User: The target is the quinol monooxygenase YgiN from Chitinophagaceae.

Target sequence: MKKVLVRYKVKADKVTENETLVKEVYKQLNENKIDGFHYCTFKLGDGVSFVHIAFADTEEANTAFSNLPAFKNFQANIKDRCEELPVASPVTIIGSSDFQVI

Starting nanobody, numbered sequentially: QVQLQESGGGLVQAGGSLRLSCAASGNTSGINIMGWYRQAPGKEREFVAGILDGKPNYADSVKGRFTISRDNAKNTVYLQMNSLKPEDTAVYYCAALDLGLWDQYWGQGTQVTVSS

Structure prediction before any mutation:
Amino acid sequence: MKKVLVRYKVKADKVTENETLVKEVYKQLNENKIDGFHYCTFKLGDGVSFVHIAFADTEEANTAFSNLPAFKNFQANIKDRCEELPVASPVTIIGSSDFQVI
Amino acid sequence: QVQLQESGGGLVQAGGSLRLSCAASGNTSGINIMGWYRQAPGKEREFVAGILDGKPNYADSVKGRFTISRDNAKNTVYLQMNSLKPEDTAVYYCAALDLGLWDQYWGQGTQVTVSS
Repeated sequence: MKKVLVRYKVKADKVTENETLVKEVYKQLNENKIDGFHYCTFKLGDGVSFVHIAFADTEEANTAFSNLPAFKNFQANIKDRCEELPVASPVTIIGSSDFQVI
Repeated sequence: QVQLQESGGGLVQAGGSLRLSCAASGNTSGINIMGWYRQAPGKEREFVAGILDGKPNYADSVKGRFTISRDNAKNTVYLQMNSLKPEDTAVYYCAALDLGLWDQYWGQGTQVTVSS
């Protein structure tokens, strides 16, 4: 089971590109739901930092996510978009509730 | 799969230096970012430094004192720790982040103790 929180900072002129790539990932996830995979992405208040939360209940769910064409496109040049490289943080789930936000 | 083995920890006086090493073995073809985290007693594990393709990234608390480097031919990452302070005392963990999976591998940790 995977539980990861990843934070990175993008170059100011790459923010729109990063958001477009992220939105395409969510388009594919919403069209082809992956059982046992939970994913959320935030842009922080500074307008340039992003946080991704990814939980995978099974290895099959993790593999299905990693093989999404949109996720591969998002990752392909992430190092060149970043002002600060991705950093993973250890996390423990303390709680959750229904999450219906648009 | 991927195994990470740290070395170089130990006891050192404040103001001193240590160099940590971490060797990666197994299937390393998917590893993108290598780095270091640390955990002091009673605290959360925190990021120290990471490196990708020669580009380093540091926590503010260690900038100017610690230097990360990587030997790609040996799949080994190094942390040169200078001007050590008692607050640097922690277990230091090597880490590897696979960007293709959004997944992280950990070493077993090595103790660094800085005496005043």

Model: All structures and binding effects discussed here are predicted by computer, not measured in a laboratory.

User: What does Trp102Ile, in the binder's CDR3, do?

Model: It brings a large predicted loss. The tryptophan fills a target pocket lined by Val6, Tyr39, His52, Phe71, Phe74, Gln75 and Pro86, and hydrogen-bonds to Tyr39. Isoleucine is probably too small to replace it, and no reliable pose emerges.

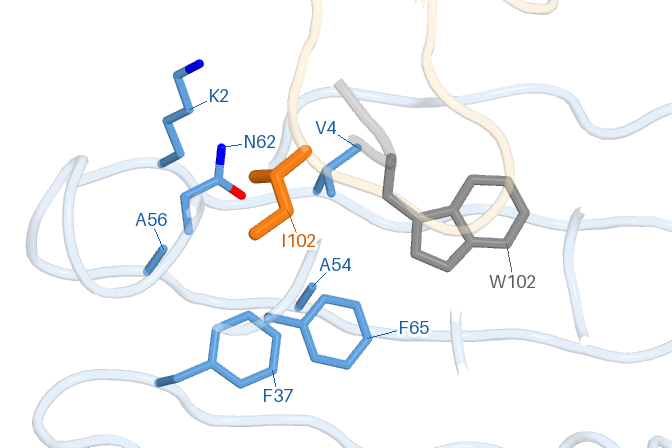
Trp102Ile near target Val4, Ala54 and Phe65, with the old side chain gray, the new one orange and target residues blue. In every panel, a dashed line is a polar contact in that particular model; only those that persist from model to model count as bonds in the text.

User: How about Ile33Ala in CDR1, with Leu97Ser and Asp103Tyr in CDR3?

Model: This design scores far below the starting one. Originally, Ile33 and Leu97 rest on target Pro86, Leu97 also on Ala88, and Asp103 against Lys2. Smaller side chains plausibly uncover that nonpolar patch, but the placement is uncertain and no edit is isolated.

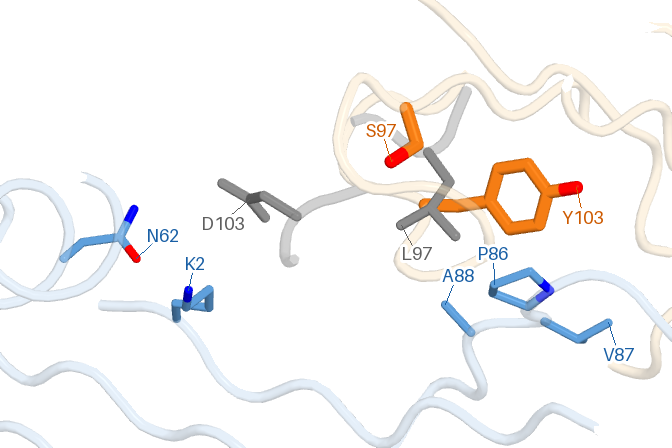
Leu97Ser and Asp103Tyr, laid onto the earlier pose, near target Lys2, Pro86 and Ala88.

User: And Asp53Asn in CDR2, with Asp103Ser?

Model: The pair is expected to reduce affinity sharply. Asp53 forms a salt bridge with target Lys79, and Asp103 lies against target Lys2. Removing both negative charges beside lysines may explain why the binder finds no convincing position.

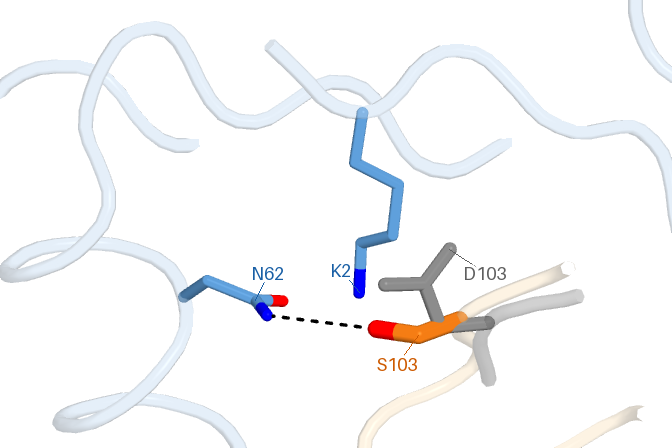
Asp103Ser beside target Lys2 and Asn62.

User: What about Lys55Ala in CDR2, with Trp102Phe?

Model: The design underperforms badly in silico, with no trustworthy pose. Alanine cannot make Lys55's hydrogen bond to the target's Cys82 backbone, and phenylalanine cannot make Trp102's to Tyr39. Either could matter.

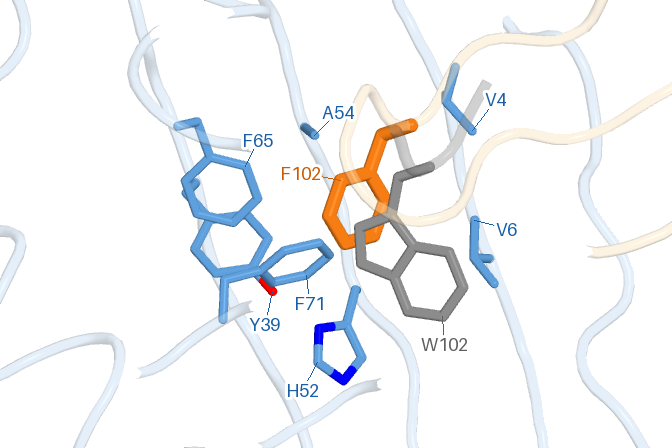
Trp102Phe among target Val6, Tyr39, His52 and Phe71.

User: And Trp102Phe alone?

Model: That is also a large predicted loss. The ring touches target Val4, Val6, Ala54 and Phe71, but gives up the Tyr39 bond and much of the pocket lining. Binder Leu101 gains a backbone bond to Asn62, while Leu97 leaves Pro86. Being aromatic is apparently not enough.

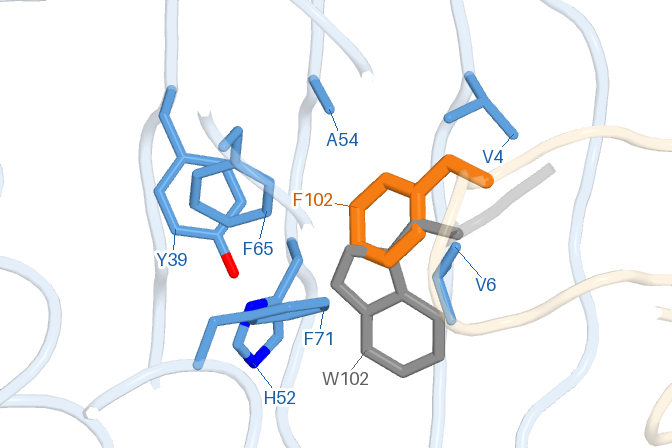
Trp102Phe with target Val4, Val6, Ala54 and Phe71.

User: What does Gly100Leu do in CDR3?

Model: It scores below the starting design. Both residues only graze target Ser66 and Phe71, so the contacts don't explain the drop. The loop may need glycine's flexibility.

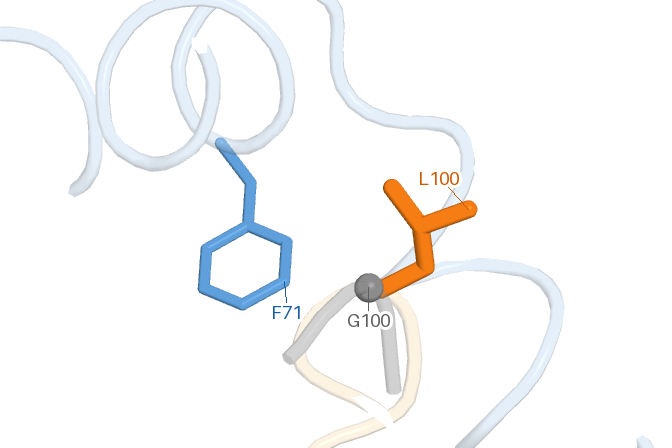
Gly100Leu near target Phe71.

User: How does Ile51Leu fare in CDR2?

Model: It is expected to reduce affinity greatly, and leaves no dependable pose. Ile51 merely brushes target Leu85, so any role it has is more likely in supporting the shape of CDR2.

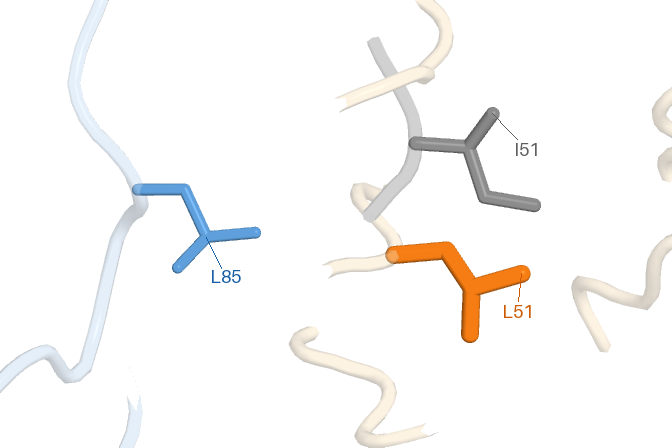
Ile51Leu near target Leu85.

User: What about Leu52Tyr in CDR2, with Leu101Glu in CDR3?

Model: Together they score far below the starting design. Leu52 lies against target Lys79 and Leu85, whereas tyrosine trades Leu85 for Ile78. Glu101 keeps a backbone bond to target Lys2, adding a salt bridge there and a hydrogen bond to Asn62. However, Trp102 loses its Tyr39 bond, which may outweigh those additions.

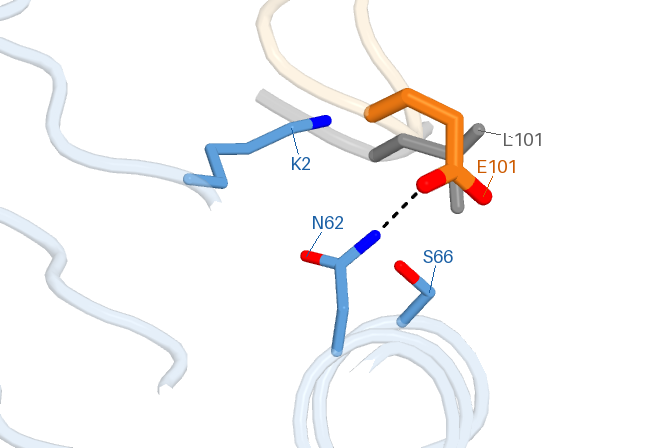
Leu101Glu with target Lys2, Asn62 and Ser66.

User: And Ile51Pro?

Model: The result is a predicted loss. Proline makes fuller contact than isoleucine, meeting target Lys79 and Leu85, but the binder shifts. Its Asn32 and Ile33 move onto that area, while Leu52 lets go and Leu99 leaves target Pro86. This again suggests that Ile51 helps position the loop.

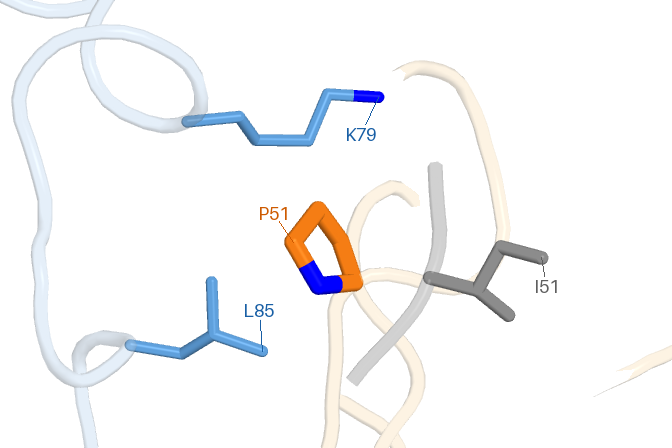
Ile51Pro near target Lys79 and Leu85, with the old binder laid onto the new pose.

User: What happens with Trp102Glu?

Model: It underperforms severely in silico, and no credible pose remains. Replacing the large ring with a charge in a mostly nonpolar pocket probably sacrifices packing and makes burial costly.

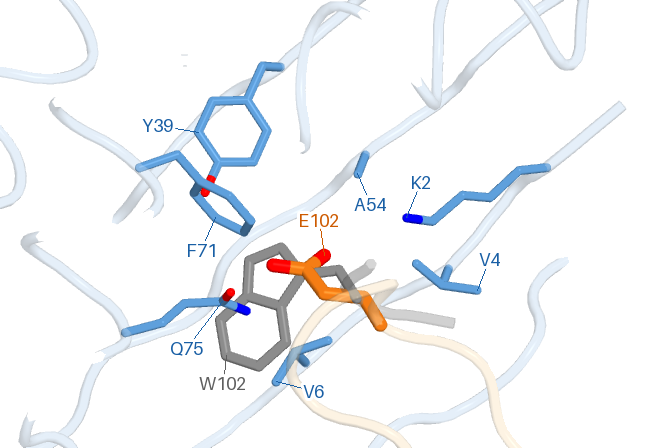
Trp102Glu near target Val6, Tyr39 and Phe71.

User: How about Leu101Gln?

Model: This is a predicted gain and becomes the best design so far. Glutamine retains the backbone bond to target Lys2 and adds contact with Ser66, on a helix. That polar neighborhood may suit an amide better than leucine.

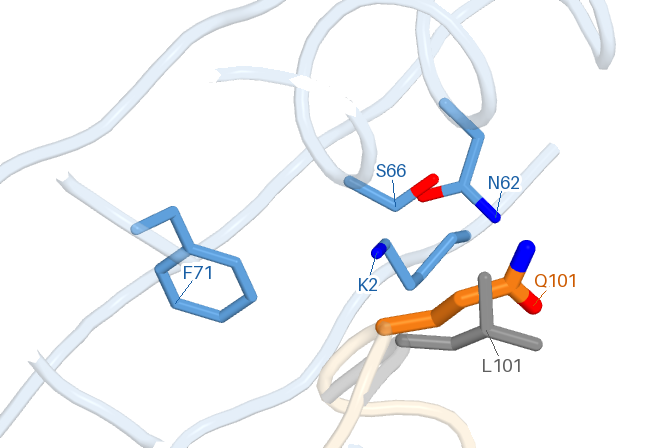
Leu101Gln with target Lys2, Asn62 and Ser66.

User: With Gln101 in place, what do Asp53Glu, Lys55Ser and Gly100Leu do?

Model: They score below the best design so far. Glu53 touches target Lys79 without the salt bridge, and Ser55 loses lysine's hold on Cys82 and Leu85. Leu100 gains a backbone bond to Ser66, but the binder shifts, breaking its Tyr37 bond to target Ala88 and its Trp102 bond to Tyr39. No single edit can be blamed.

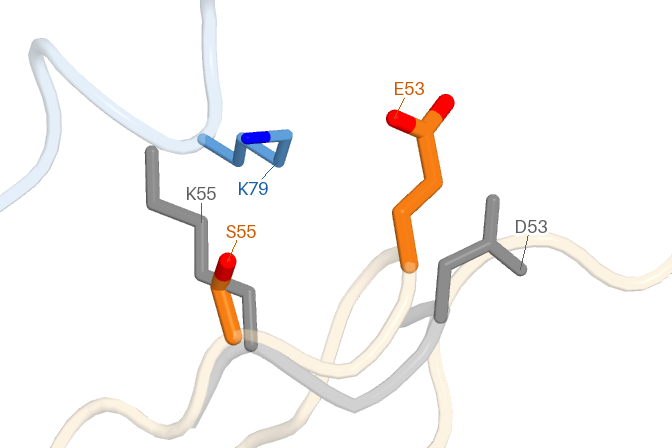
Lys55Ser and Asp53Glu near target Lys79, with the old binder laid onto the new pose.

User: And Leu52Met, Asp53Trp and Trp102Ala?

Model: A steep predicted loss follows, with no settled pose. Alanine would leave the pocket nearly empty, while the CDR2 edits remove the charge facing target Lys79 and alter the packing on Leu85. Earlier designs suggest that losing Trp102 could suffice.

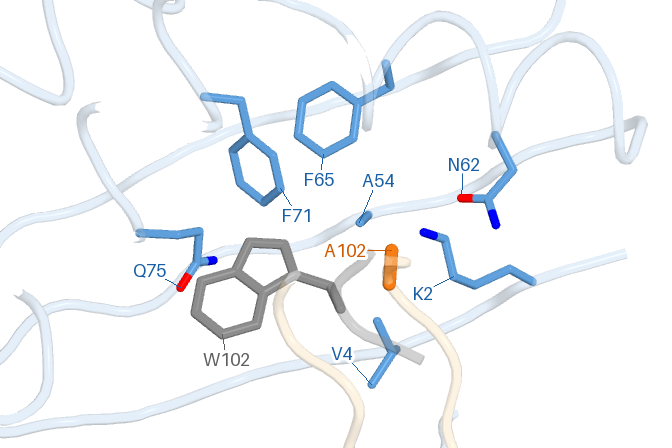
Trp102Ala, laid onto the earlier pose, near target Phe65, Phe71 and Gln75.

User: What about Asn57Pro in CDR2, with Gly100Pro?

Model: The design scores far below the best design so far. Both original residues make only glancing contact, whereas Pro57 meets target Leu85 and Pro100 bonds to Ser66 through its backbone. Yet the binder shifts, losing the Lys79 salt bridge and framework contacts with target Val87 and Ala88, and bringing its Asp60 near the like-charged target Glu83. The prolines may distort the loops.

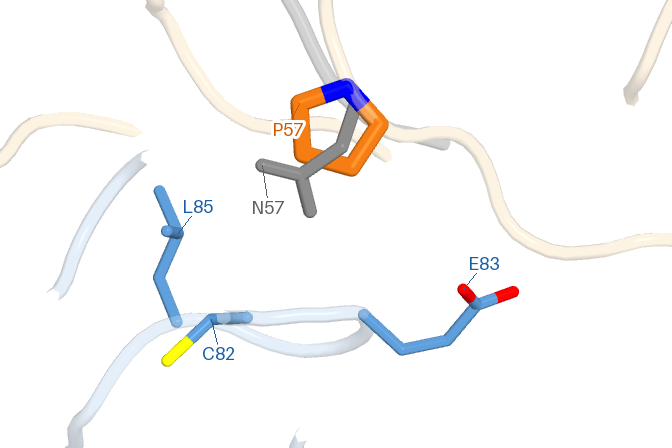
Asn57Pro near target Cys82, Glu83 and Leu85, with the old binder laid onto the new pose.

User: How do Ile31Pro in CDR1 and Lys55Arg fare?

Model: They are expected to enhance affinity, and both carry forward. Arginine keeps lysine's contacts with target Cys82 and Leu85 and adds a hydrogen bond to the Lys79 backbone, as its forked tip allows. Trp102 also reaches target Tyr8 and Ile78. Neither residue at 31 makes lasting contact, so arginine is the likelier contributor, though it is not tested alone.

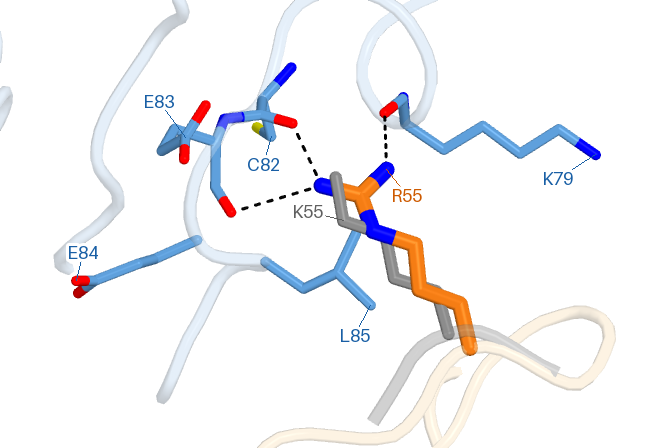
Lys55Arg with target Lys79, Cys82 and Leu85.

User: What do Leu52Arg, Leu99Ile and Gly100Ala do to that design?

Model: They cause a large predicted loss and leave the placement unresolved. Arginine puts positive charge where Leu52 meets target Lys79. In CDR3, branched isoleucine and the loss of glycine could disturb Leu99's backbone bond to target Gln75 and its packing on Pro86.

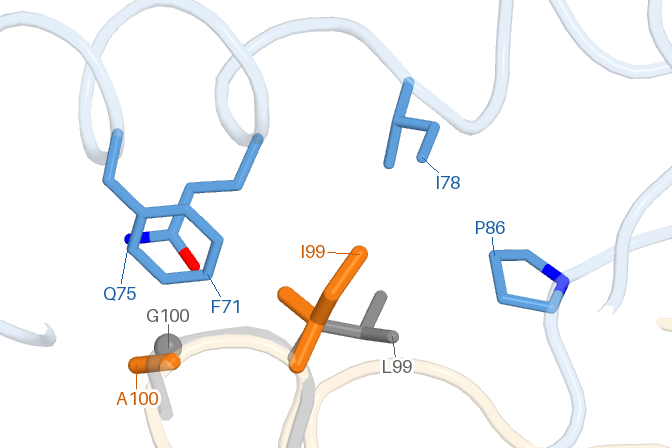
Leu99Ile and Gly100Ala near target Phe71, Gln75 and Pro86.

User: And Asp53Glu, Leu99Arg and Trp102Ile?

Model: This design underperforms heavily in silico, without a reliable pose. It lengthens the acid facing target Lys79, puts a charge where leucine covers Pro86, and removes the pocket's tryptophan. Trp102Ile is already a large predicted loss alone, so little can be learned about the others.

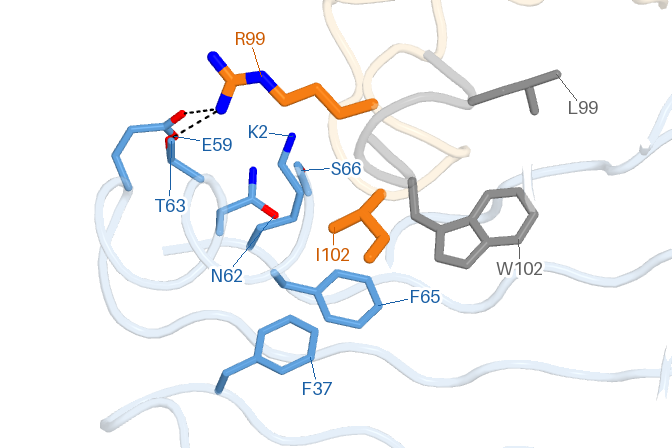
Trp102Ile and Leu99Arg near target Lys2, Asn62 and Phe65.

User: What about Asp98Asn, Gln101Gly and Gln104Leu, all in CDR3?

Model: The design outperforms the best design so far in silico and replaces it. Leu104 keeps glutamine's contact with target Ala88 and extends to Pro90, a nonpolar surface that plausibly suits it. Gly101 gives up Ser66 but retains the backbone bond to Lys2. Position 98 has no stable contact either way, and Leu99 loses target Pro86. The credit cannot be divided among the edits.

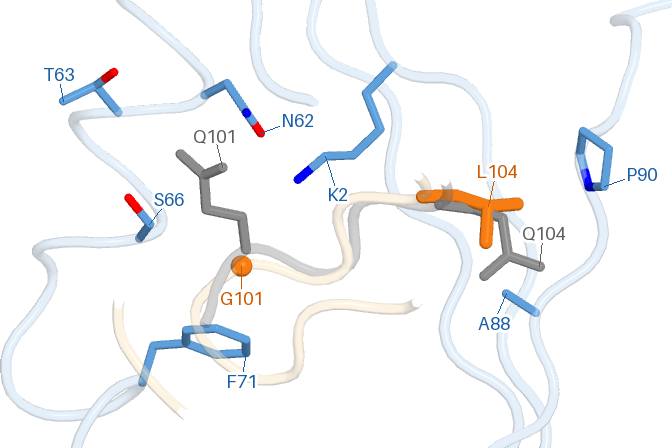
Gln101Gly and Gln104Leu with target Lys2, Ser66, Ala88 and Pro90.

User: And Arg55Trp, Trp102Leu and Asp103Tyr?

Model: They are expected to reduce affinity substantially. Trp55 lies along target Lys79, Cys82, Glu83 and Leu85 without arginine's hydrogen bonds. Leu102 fills less of the pocket and cannot bond to Tyr39. Asp103 by now has a salt bridge with target Lys2 and a hydrogen bond to Asn62, which tyrosine exchanges for packing and a bond to Glu59. The new contacts apparently cannot compensate.

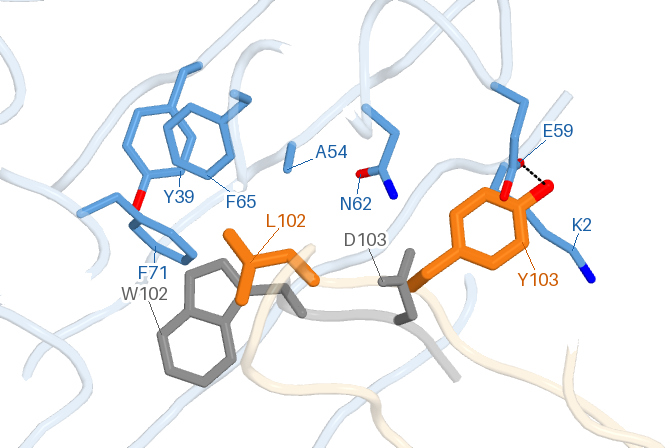
Trp102Leu and Asp103Tyr with target Lys2, Tyr39, Glu59 and Asn62.

User: Which design is best overall?

Model: The one carrying Ile31Pro, Lys55Arg, Asp98Asn, Leu101Gly and Gln104Leu. It scores far above the starting nanobody and has a confidently predicted interface.

Its sequence: QVQLQESGGGLVQAGGSLRLSCAASGNTSGPNIMGWYRQAPGKEREFVAGILDGRPNYADSVKGRFTISRDNAKNTVYLQMNSLKPEDTAVYYCAALNLGGWDLYWGQGTQVTVSS

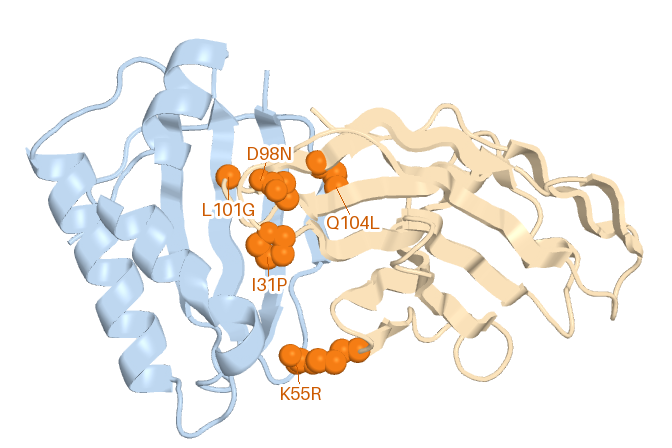
The whole final complex, with the target pale blue, the binder pale orange and side chains that differ from the start as orange spheres.

User: What does this target want from a binder?

Model: Above all, the predictions favor tryptophan at binder position 102, filling the pocket between the target's strands and helices and hydrogen-bonding to Tyr39. Every replacement tried there accompanies a large predicted loss.

They also favor nonpolar cover along target Pro86 to Pro90, supplied by binder Ile33, Tyr37, Phe47, Leu97, Leu104 and Trp106. Around the pocket, they favor aspartates at binder 53 and 103 facing target Lys79 and Lys2, with Leu52 against Lys79 and Arg55 bonding to the Lys79 and Cys82 backbone. That evidence comes from combined edits, so it is less certain.

Binder positions 99 and 101 bond through their backbones to target Gln75 and Lys2, and 101 accepts glutamine or glycine. The predictions argue against changing Ile51 or Gly100, despite their slight contact, and against adding contacts at the expense of the bonds to target Tyr39 and Ala88.